# A nanobody on the helices of an Aurantimonadaceae aldolase

The starting design is a 122-residue nanobody whose CDR loops lie against a mostly helical face of an aldolase from Aurantimonadaceae. All structures and binding effects here are inferred by computation, not observed in an experiment.

Target: MSLRDRGDDFEARFAHDADLRFRVESRATKLLGLWAAGRLGRSGDPAETYAADLVRHDLGAAGSDDVVDKVTADLAGQASREEVVRQLGAARLEAERQIRAQ

Starting binder: QVQLVESGGGSVQPGESLRLSCQASGRMSNFYALAWYRQAPGKQRELVARIVGNIGPEYGDSAWGRFTISRDNTRNTVYLQMTSLNVEDTAVYYCNGRRFTSLDGLDTVEYWGRGTQVTVSS

Modelled complex:
């Protein structure tokens, strides 16, 4: 489930460029994974491994709800689903900034 | 070293059908986007059809309603089924694939086939 305001803006901003939308989503998933790894107390290679596995999982699955559910489950109560959704929204904004700065 | 190799081009009469195939030397599933482009003499290369991730296909205006893109990861192949061909469809058709260079979700690389000629003439 995307953040209502950010999710709506995100889809509207990329309605005509599915490739850019997909790239932003994939980068956002990586950033979300790094945040989640931090909440689990991981840094360095263990954090990168978690985030990379999350990206790999997302590339094989549909929709942002799947990645939110997985991260929420992985955090095992250390963050609410609502917090994960909020963090995904922030990750999308940062991902877009990073891709556009390329 | 990933290669995309098109086949199935040829000469046909208006109204006929062709199916183009594009085979990857690596895993087709490694591409998050697969597309067909075409370039007619004196024109810019244009998108014909594209699949991005799990999103349904996109079609360029010239292909809408007549062409179908599909992907078979077990055969490592992407197809373009073309029907109701007309003279304006005469072009070199290119297979295109894009994948991430790593799982960082940021850097991508694009691969092009060398093209296959489709000629529609009466």
């Amino acid at each position: 489930m995307s953040l209502r305001d950010r999710g709506d803006d995100f889809e509207a901003r990329f309605a005509h460029d599915a490739d850019l939308r997909f790239r932003v989503e994939s980068r956002a998933t990586k950033l979300l994974g790094l945040w989640a790894a931090g909440r689990l107390g991981r840094s360095g290679d263990p954090a990168e491994t978690y985030a990379a596995d999350l990206v790999r999982h997302d590339l094989g699955a549909a929709g942002s709800d799947d990645v939110v559910d997985k991260v929420t489950a992985d955090l095992a109560g250390q963050a609410s689903r609502e917090e994960v959704v909020r963090q995904l929204g922030a990750a999308r904004l940062e991902a877009e900034r990073q891709i556009r700065a390329q | 070293q990933v290669q995309l190799v098109e086949s199935g081009g040829g000469s046909v009469q208006p109204g006929e059908s062709l199916r183009l195939s594009c085979q990857a030397s690596g895993r087709m599933s490694n591409f998050y986007a697969l597309a067909w482009y075409r370039q007619a003499p004196g024109k810019q290369r244009e998108l014909v059809a594209r699949i991005v991730g799990n999103i349904g296909p996109e079609y360029g205006d010239s292909a809408w309603g007549r062409f179908t893109i599909s992907r078979d990861n077990t055969r490592n192949t992407v197809y373009l089924q073309m029907t109701s061909l007309n003279v304006e469809d005469t072009a070199v058709y290119y297979c295109n694939g894009r994948r991430f260079t790593s799982l960082d979700g940021l850097d991508t690389v694009e691969y092009w086939g060398r093209g296959t000629q489709v000629t529609v003439s009466s």

Numbering is sequential along each chain, with no antibody scheme. The binder's Y32 (CDR1) and R98 (CDR3) meet target D19, while V52 (CDR2) rests on A18 and F22. Further along CDR3, F100 covers target F22, R23, S26 and L59, and L103 leans on A52, V55 and R56. Each round makes swaps in the running best, initially this design.

## CDR3 and its neighbors

Round 1 is D104I, in CDR3. This binder should bind far more avidly than the start. The position's backbone hydrogen bond moves from target R27 to K30, and binder L106 gains contact with K30, although D107 loses its bond to target Q102. Removing an acid near target E48 may help the loop settle. D104I carries forward.

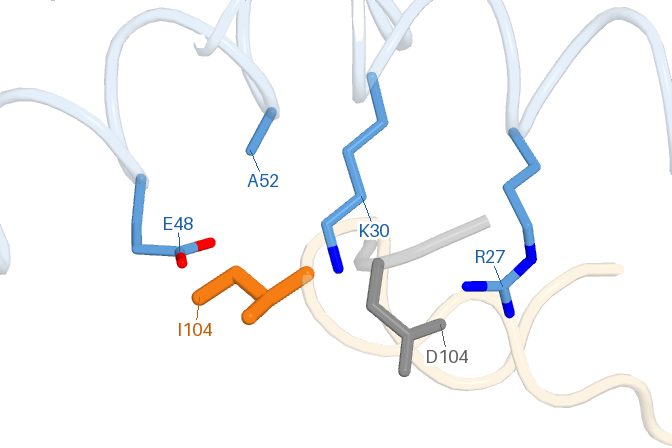
D104I with target R27, K30, E48 and A52; close-ups show old side chains in gray, new ones in orange and target residues in blue. In every panel, a dashed line is a polar contact in that particular model; the text goes by what most predictions agree on, which may be fewer bonds.

Round 2 combines E58W in CDR2 with L103H and I104Q. Predicted association is strongly disfavored relative to the running best. No reliable placement emerges. L103 had been lying against target A52 and R56, and making both it and I104 polar may unsettle the loop.

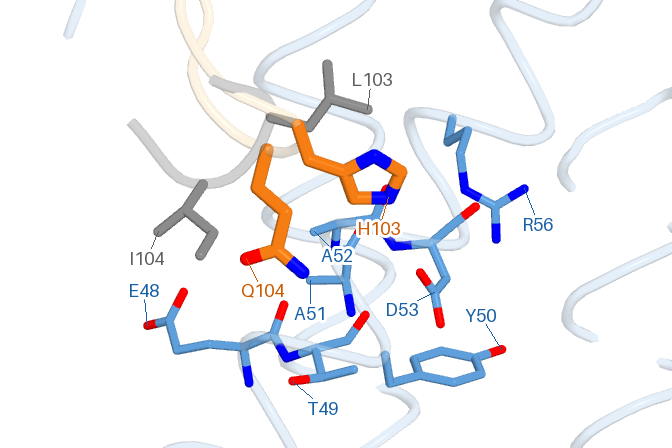
L103H and I104Q laid onto the earlier design's pose, near target E48, A52 and R56.

Round 3 tries G53R, F100Y and T108N. The variant is predicted to bind less tightly than the running best. R53 reaches target F22 and L59, and Y100 hydrogen-bonds to S26. However, N108 only grazes R23, and binder Y32 loses its hold on D19, which may outweigh the gains.

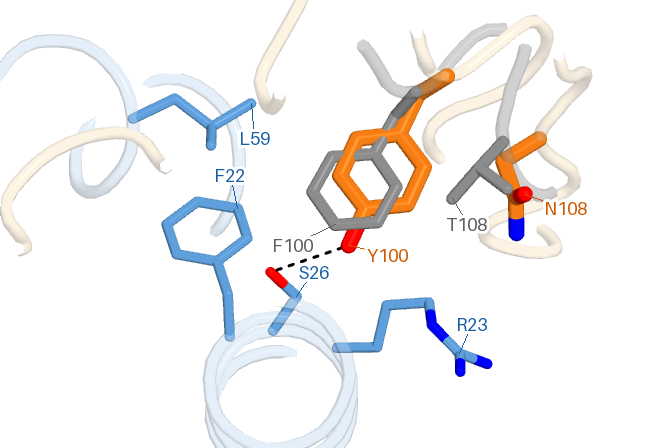
F100Y and T108N with target F22, R23, S26 and L59.

Round 4 brings I55M, F100Y and G105T. This binder should bind more avidly than the running best. M55 lies against target A18 and F22, where isoleucine had no steady contact, and Y100's hydroxyl bonds to S26. T105 gives up glycine's backbone bond to R27, while binder R50 gains a salt bridge to D17. All three carry forward, with shared credit.

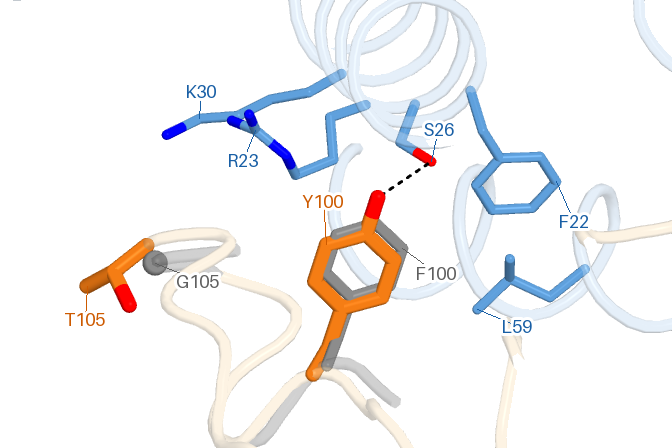
F100Y and G105T with target F22, R23, S26, K30 and L59.

## Around target D17 and D19

Round 5 makes R50Y, N54Y and T105K. Modelled association is heavily disfavored relative to the running best. Both tyrosines find target surface, but Y50 cannot replace the salt bridge to D17. The binder shifts and M55 leaves A18 and F22, so the new contacts apparently displace more useful ones.

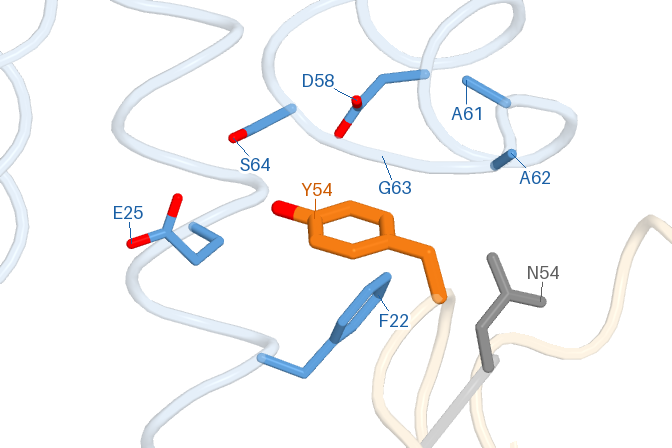
N54Y with target F22, A62, G63 and S64.

Round 6 tests R50K, N54G and Y100N. The variant is predicted to bind much less tightly than the running best. K50 keeps the charge but misses target D17, perhaps for lack of arginine's reach. The small N100 loses the S26 bond and only brushes L59.

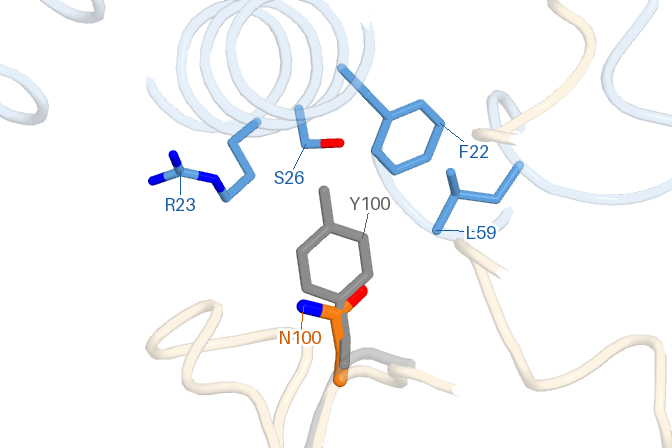
Y100N with target F22, R23, S26 and L59.

Round 7 combines Y32D, N54L and R98K. This binder should bind far less avidly than the running best. Its position is uncertain, but both Y32 and R98 had been gripping target D19, and D32 would bring a like charge to that acid.

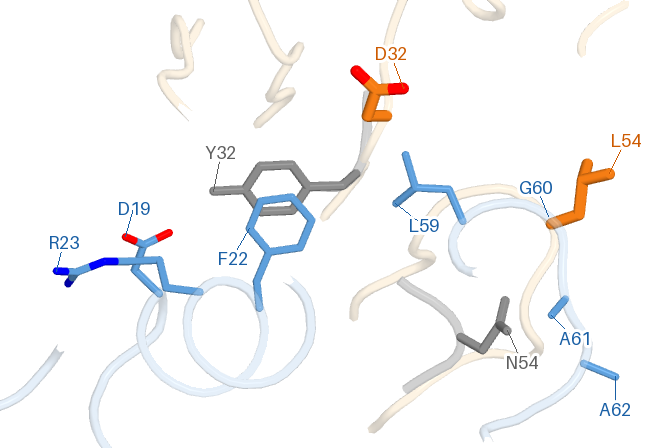
Y32D and N54L with target D19, F22, R23 and A61.

Round 8 makes A33L and L34V in CDR1, plus R99M. Predicted association is favored over the running best. Leucine rests against target D19, which alanine hardly reached, and binder R98 no longer sits close to the like-charged R23. Positions 34 and 99 make no steady target contact before or after, so any contribution is probably indirect. All three carry forward.

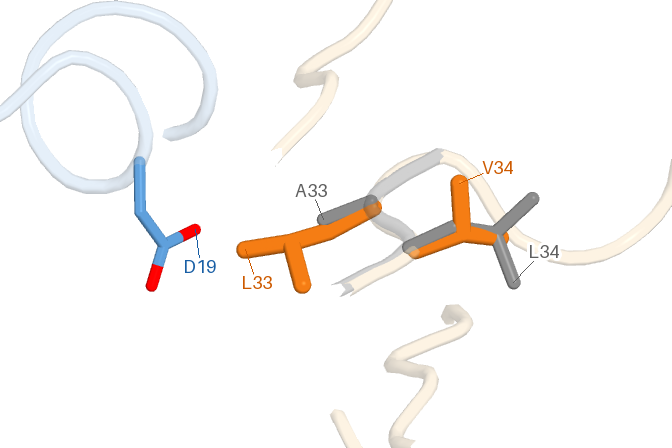
A33L and L34V with target D19.

## The larger side chains of CDR3

Round 9 tries E58Y, L103A and L106F. The variant is predicted to bind much less tightly than the running best. It has no dependable pose. Alanine likely cannot cover target A52, R56 and L59 as L103 does, and F106 changes the shape presented to S26, R27 and K30.

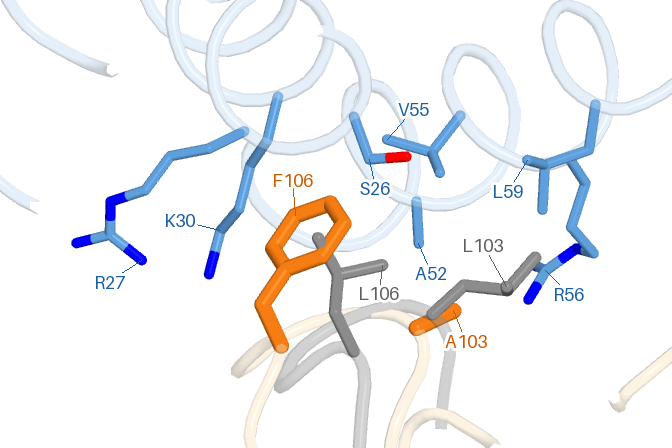
L106F and L103A with target S26, R27, K30, A52, R56 and L59.

Round 10 brings Y100N, L103M and T108S. This binder should bind far less avidly than the running best. N100 lets go of target S26 and L59, while M103 trades A52 and L59 for V55. Binder R98 also loses its salt bridge to D19, suggesting that the disruption spreads along the loop.

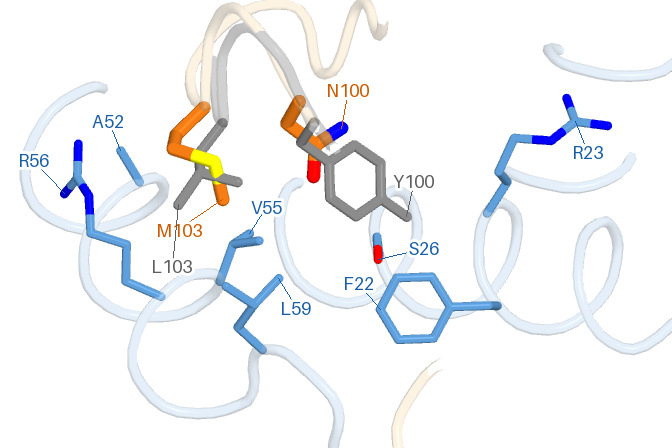
L103M and Y100N with target S26, A52, V55, R56 and L59.

Round 11 combines L33W, E58Y and Y100F. Computed association is disfavored relative to the running best. W33 and Y58 reach target A15 and F14 respectively, but the binder shifts and R50 loses D17. F100 stays against S26 and L59 without a hydroxyl to bond with. The extra surface seems not to repay the lost polar contacts.

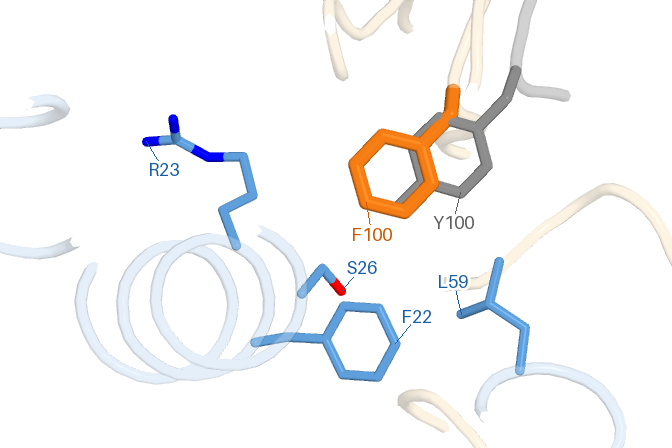
Y100F with target F22, R23, S26 and L59.

Round 12 tests R50Q, T105S and L106F. The variant is predicted to bind much less tightly than the running best. Neutral Q50 gives up the bridge to target D17, and S105 makes no steady contact. F106 adds V55, but the pose moves, drawing binder M55 off A18 and L103 off A52.

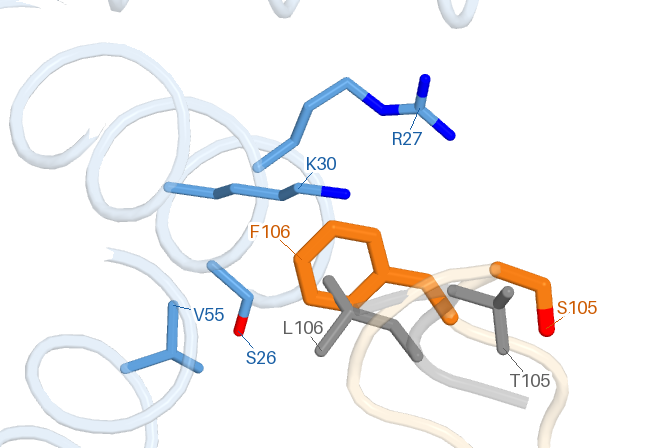
L106F and T105S with target S26, R27, K30 and V55.

## Binder positions 32 and 100

Round 13 makes Y32S, G53P and T105D. This binder should bind far less avidly than the running best. With no trustworthy pose, the cause is open. Serine lacks the ring that spans target D19, F22 and R23, and proline restricts a backbone that glycine left flexible.

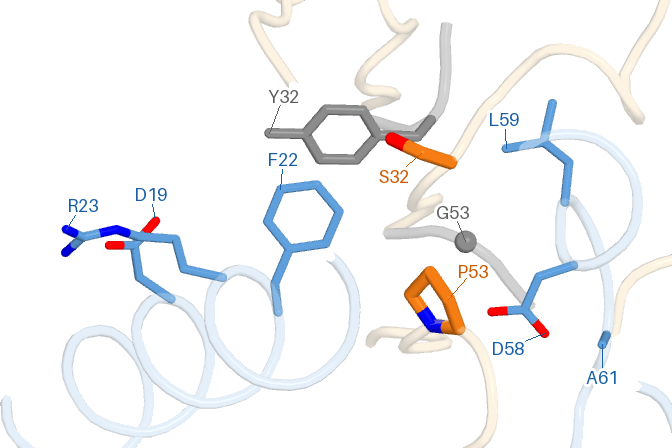
Y32S and G53P with target D19, F22, R23 and L59.

Round 14 tries Y32N, Y100L and T105K. Predicted association is strongly disfavored relative to the running best. The binder finds no clear seat, plausibly because both replaced tyrosines combined broad packing with a hydrogen bond, to target D19 and S26 respectively.

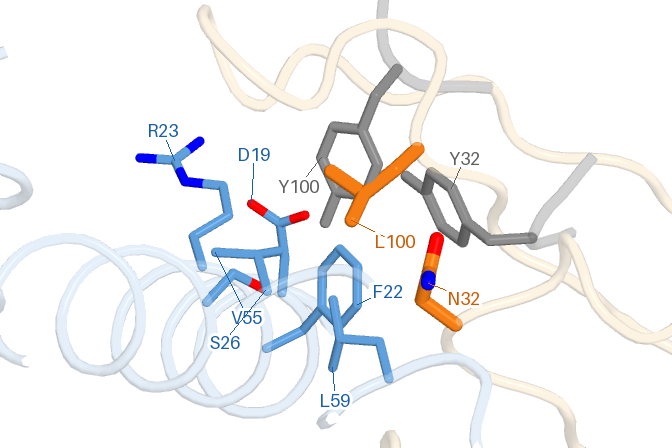
Y100L and Y32N with target D19, F22, R23, S26 and L59.

Round 15 combines Y32L, R98Q and L106Y. The variant is predicted to bind much less tightly than the running best. Its placement is unresolved. Leucine's side chain cannot hydrogen-bond to target D19 and glutamine cannot form a salt bridge, so that acid probably loses its partners.

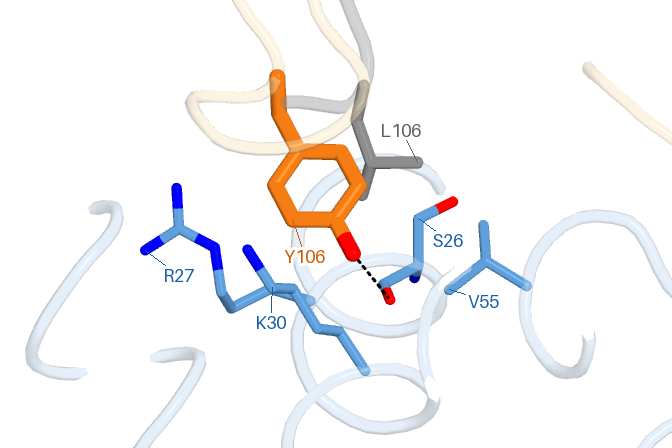
L106Y with target S26, R27, K30 and V55.

Round 16 is Y100K alone. This binder should bind far less avidly than the running best. The single swap is enough to leave the pose uncertain. A flexible, charged lysine presumably suits the patch at target S26 and L59 poorly, especially with R23 nearby.

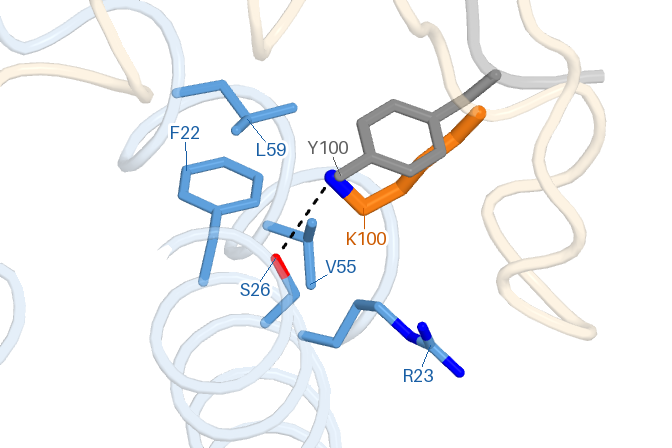
Y100K with target F22, R23, S26, V55 and L59.

## Along the CDR3 loop

Round 17 brings R98G, I104V and T105V. Modelled association is heavily disfavored relative to the running best. No convincing pose appears. Glycine removes the salt bridge to target D19, a likely cause, although the valines near K30 cannot be judged separately.

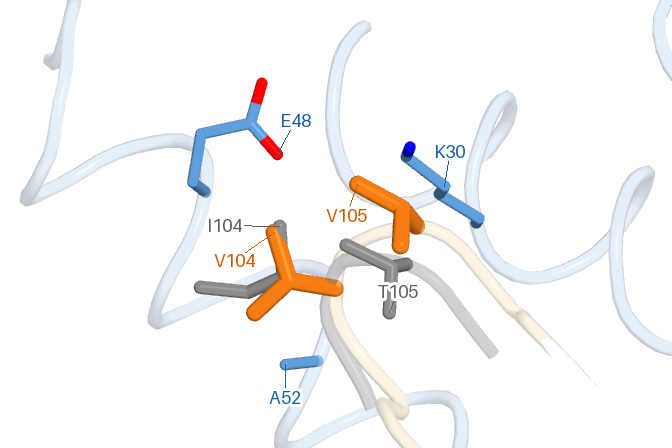
I104V and T105V with target K30, E48 and A52.

Round 18 tests L103Y, T105W and T108Y. The variant is predicted to bind much less tightly than the running best. Y103 keeps leucine's contacts and adds target V55, Y108 settles against R23, and W105 only skims R27. Binder R98 is again close to R23, but the contacts hardly explain so large a drop.

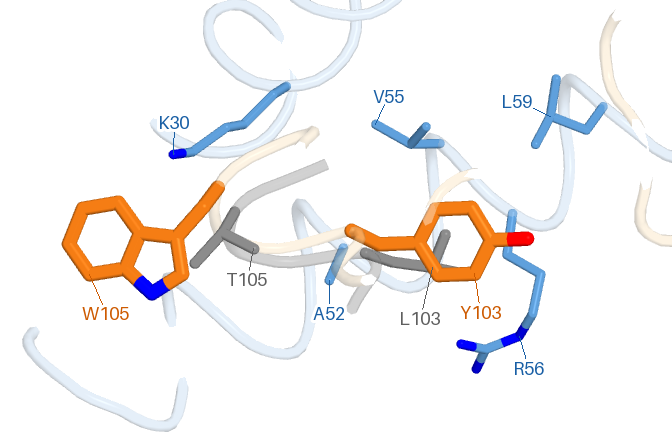
L103Y and T105W with target K30, A52, V55, R56 and L59.

Round 19 makes M99R, Y100F and I104P. This binder should bind far less avidly than the running best. R99, like methionine, stays off the target, and P104 keeps the backbone bond to K30. F100 loses the hydrogen bond to S26, and binder L106 also leaves S26. Proline may distort the loop, but no swap is isolated.

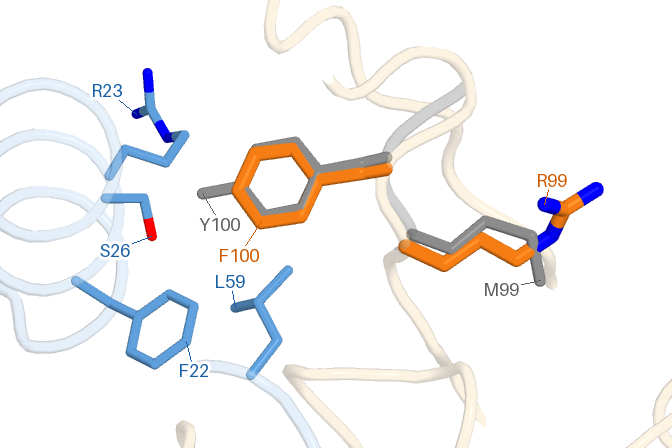
Y100F and M99R with target F22, R23, S26 and L59.

## What the target wants

The overall best comes from round 8 and carries A33L, L34V, I55M, R99M, F100Y, D104I and G105T. It has a confidently modelled interface and is predicted to bind far more tightly than the start.

Final binder: QVQLVESGGGSVQPGESLRLSCQASGRMSNFYLVAWYRQAPGKQRELVARIVGNMGPEYGDSAWGRFTISRDNTRNTVYLQMTSLNVEDTAVYYCNGRMYTSLITLDTVEYWGRGTQVTVSS

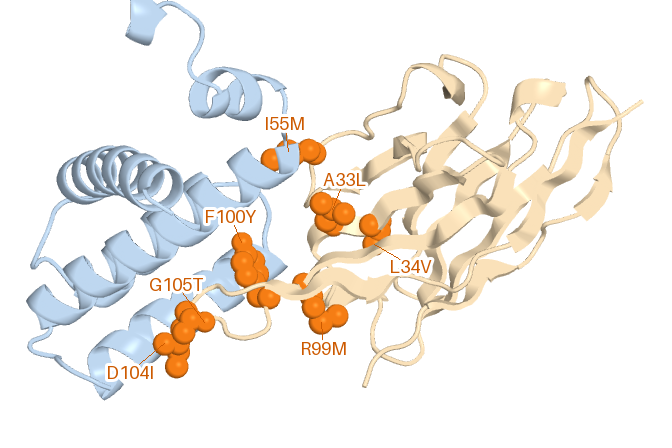
The whole final complex, with the target pale blue, the binder pale orange and side chains that differ from the start as orange spheres.

The predictions favor arginines at binder positions 50 and 98 to pair with target D17 and D19, and tyrosines at 32 and 100 to pack while hydrogen-bonding to D19 and S26. Around these they favor medium-sized nonpolar side chains: L33 against target D19, V52 and M55 over A18 and F22, L103 against A52, R56 and L59, and L106 along S26, R27 and K30.

Only two preferences rest on single swaps: isoleucine over aspartate at 104, and tyrosine over lysine at 100. The rest come from modelled contacts and grouped swaps. With that caution, the predictions argue against replacing either anchoring arginine, even with lysine, against removing the rings at 32 and 100, and against adding aromatic bulk at 58, 103 or 106 just to touch more of the target.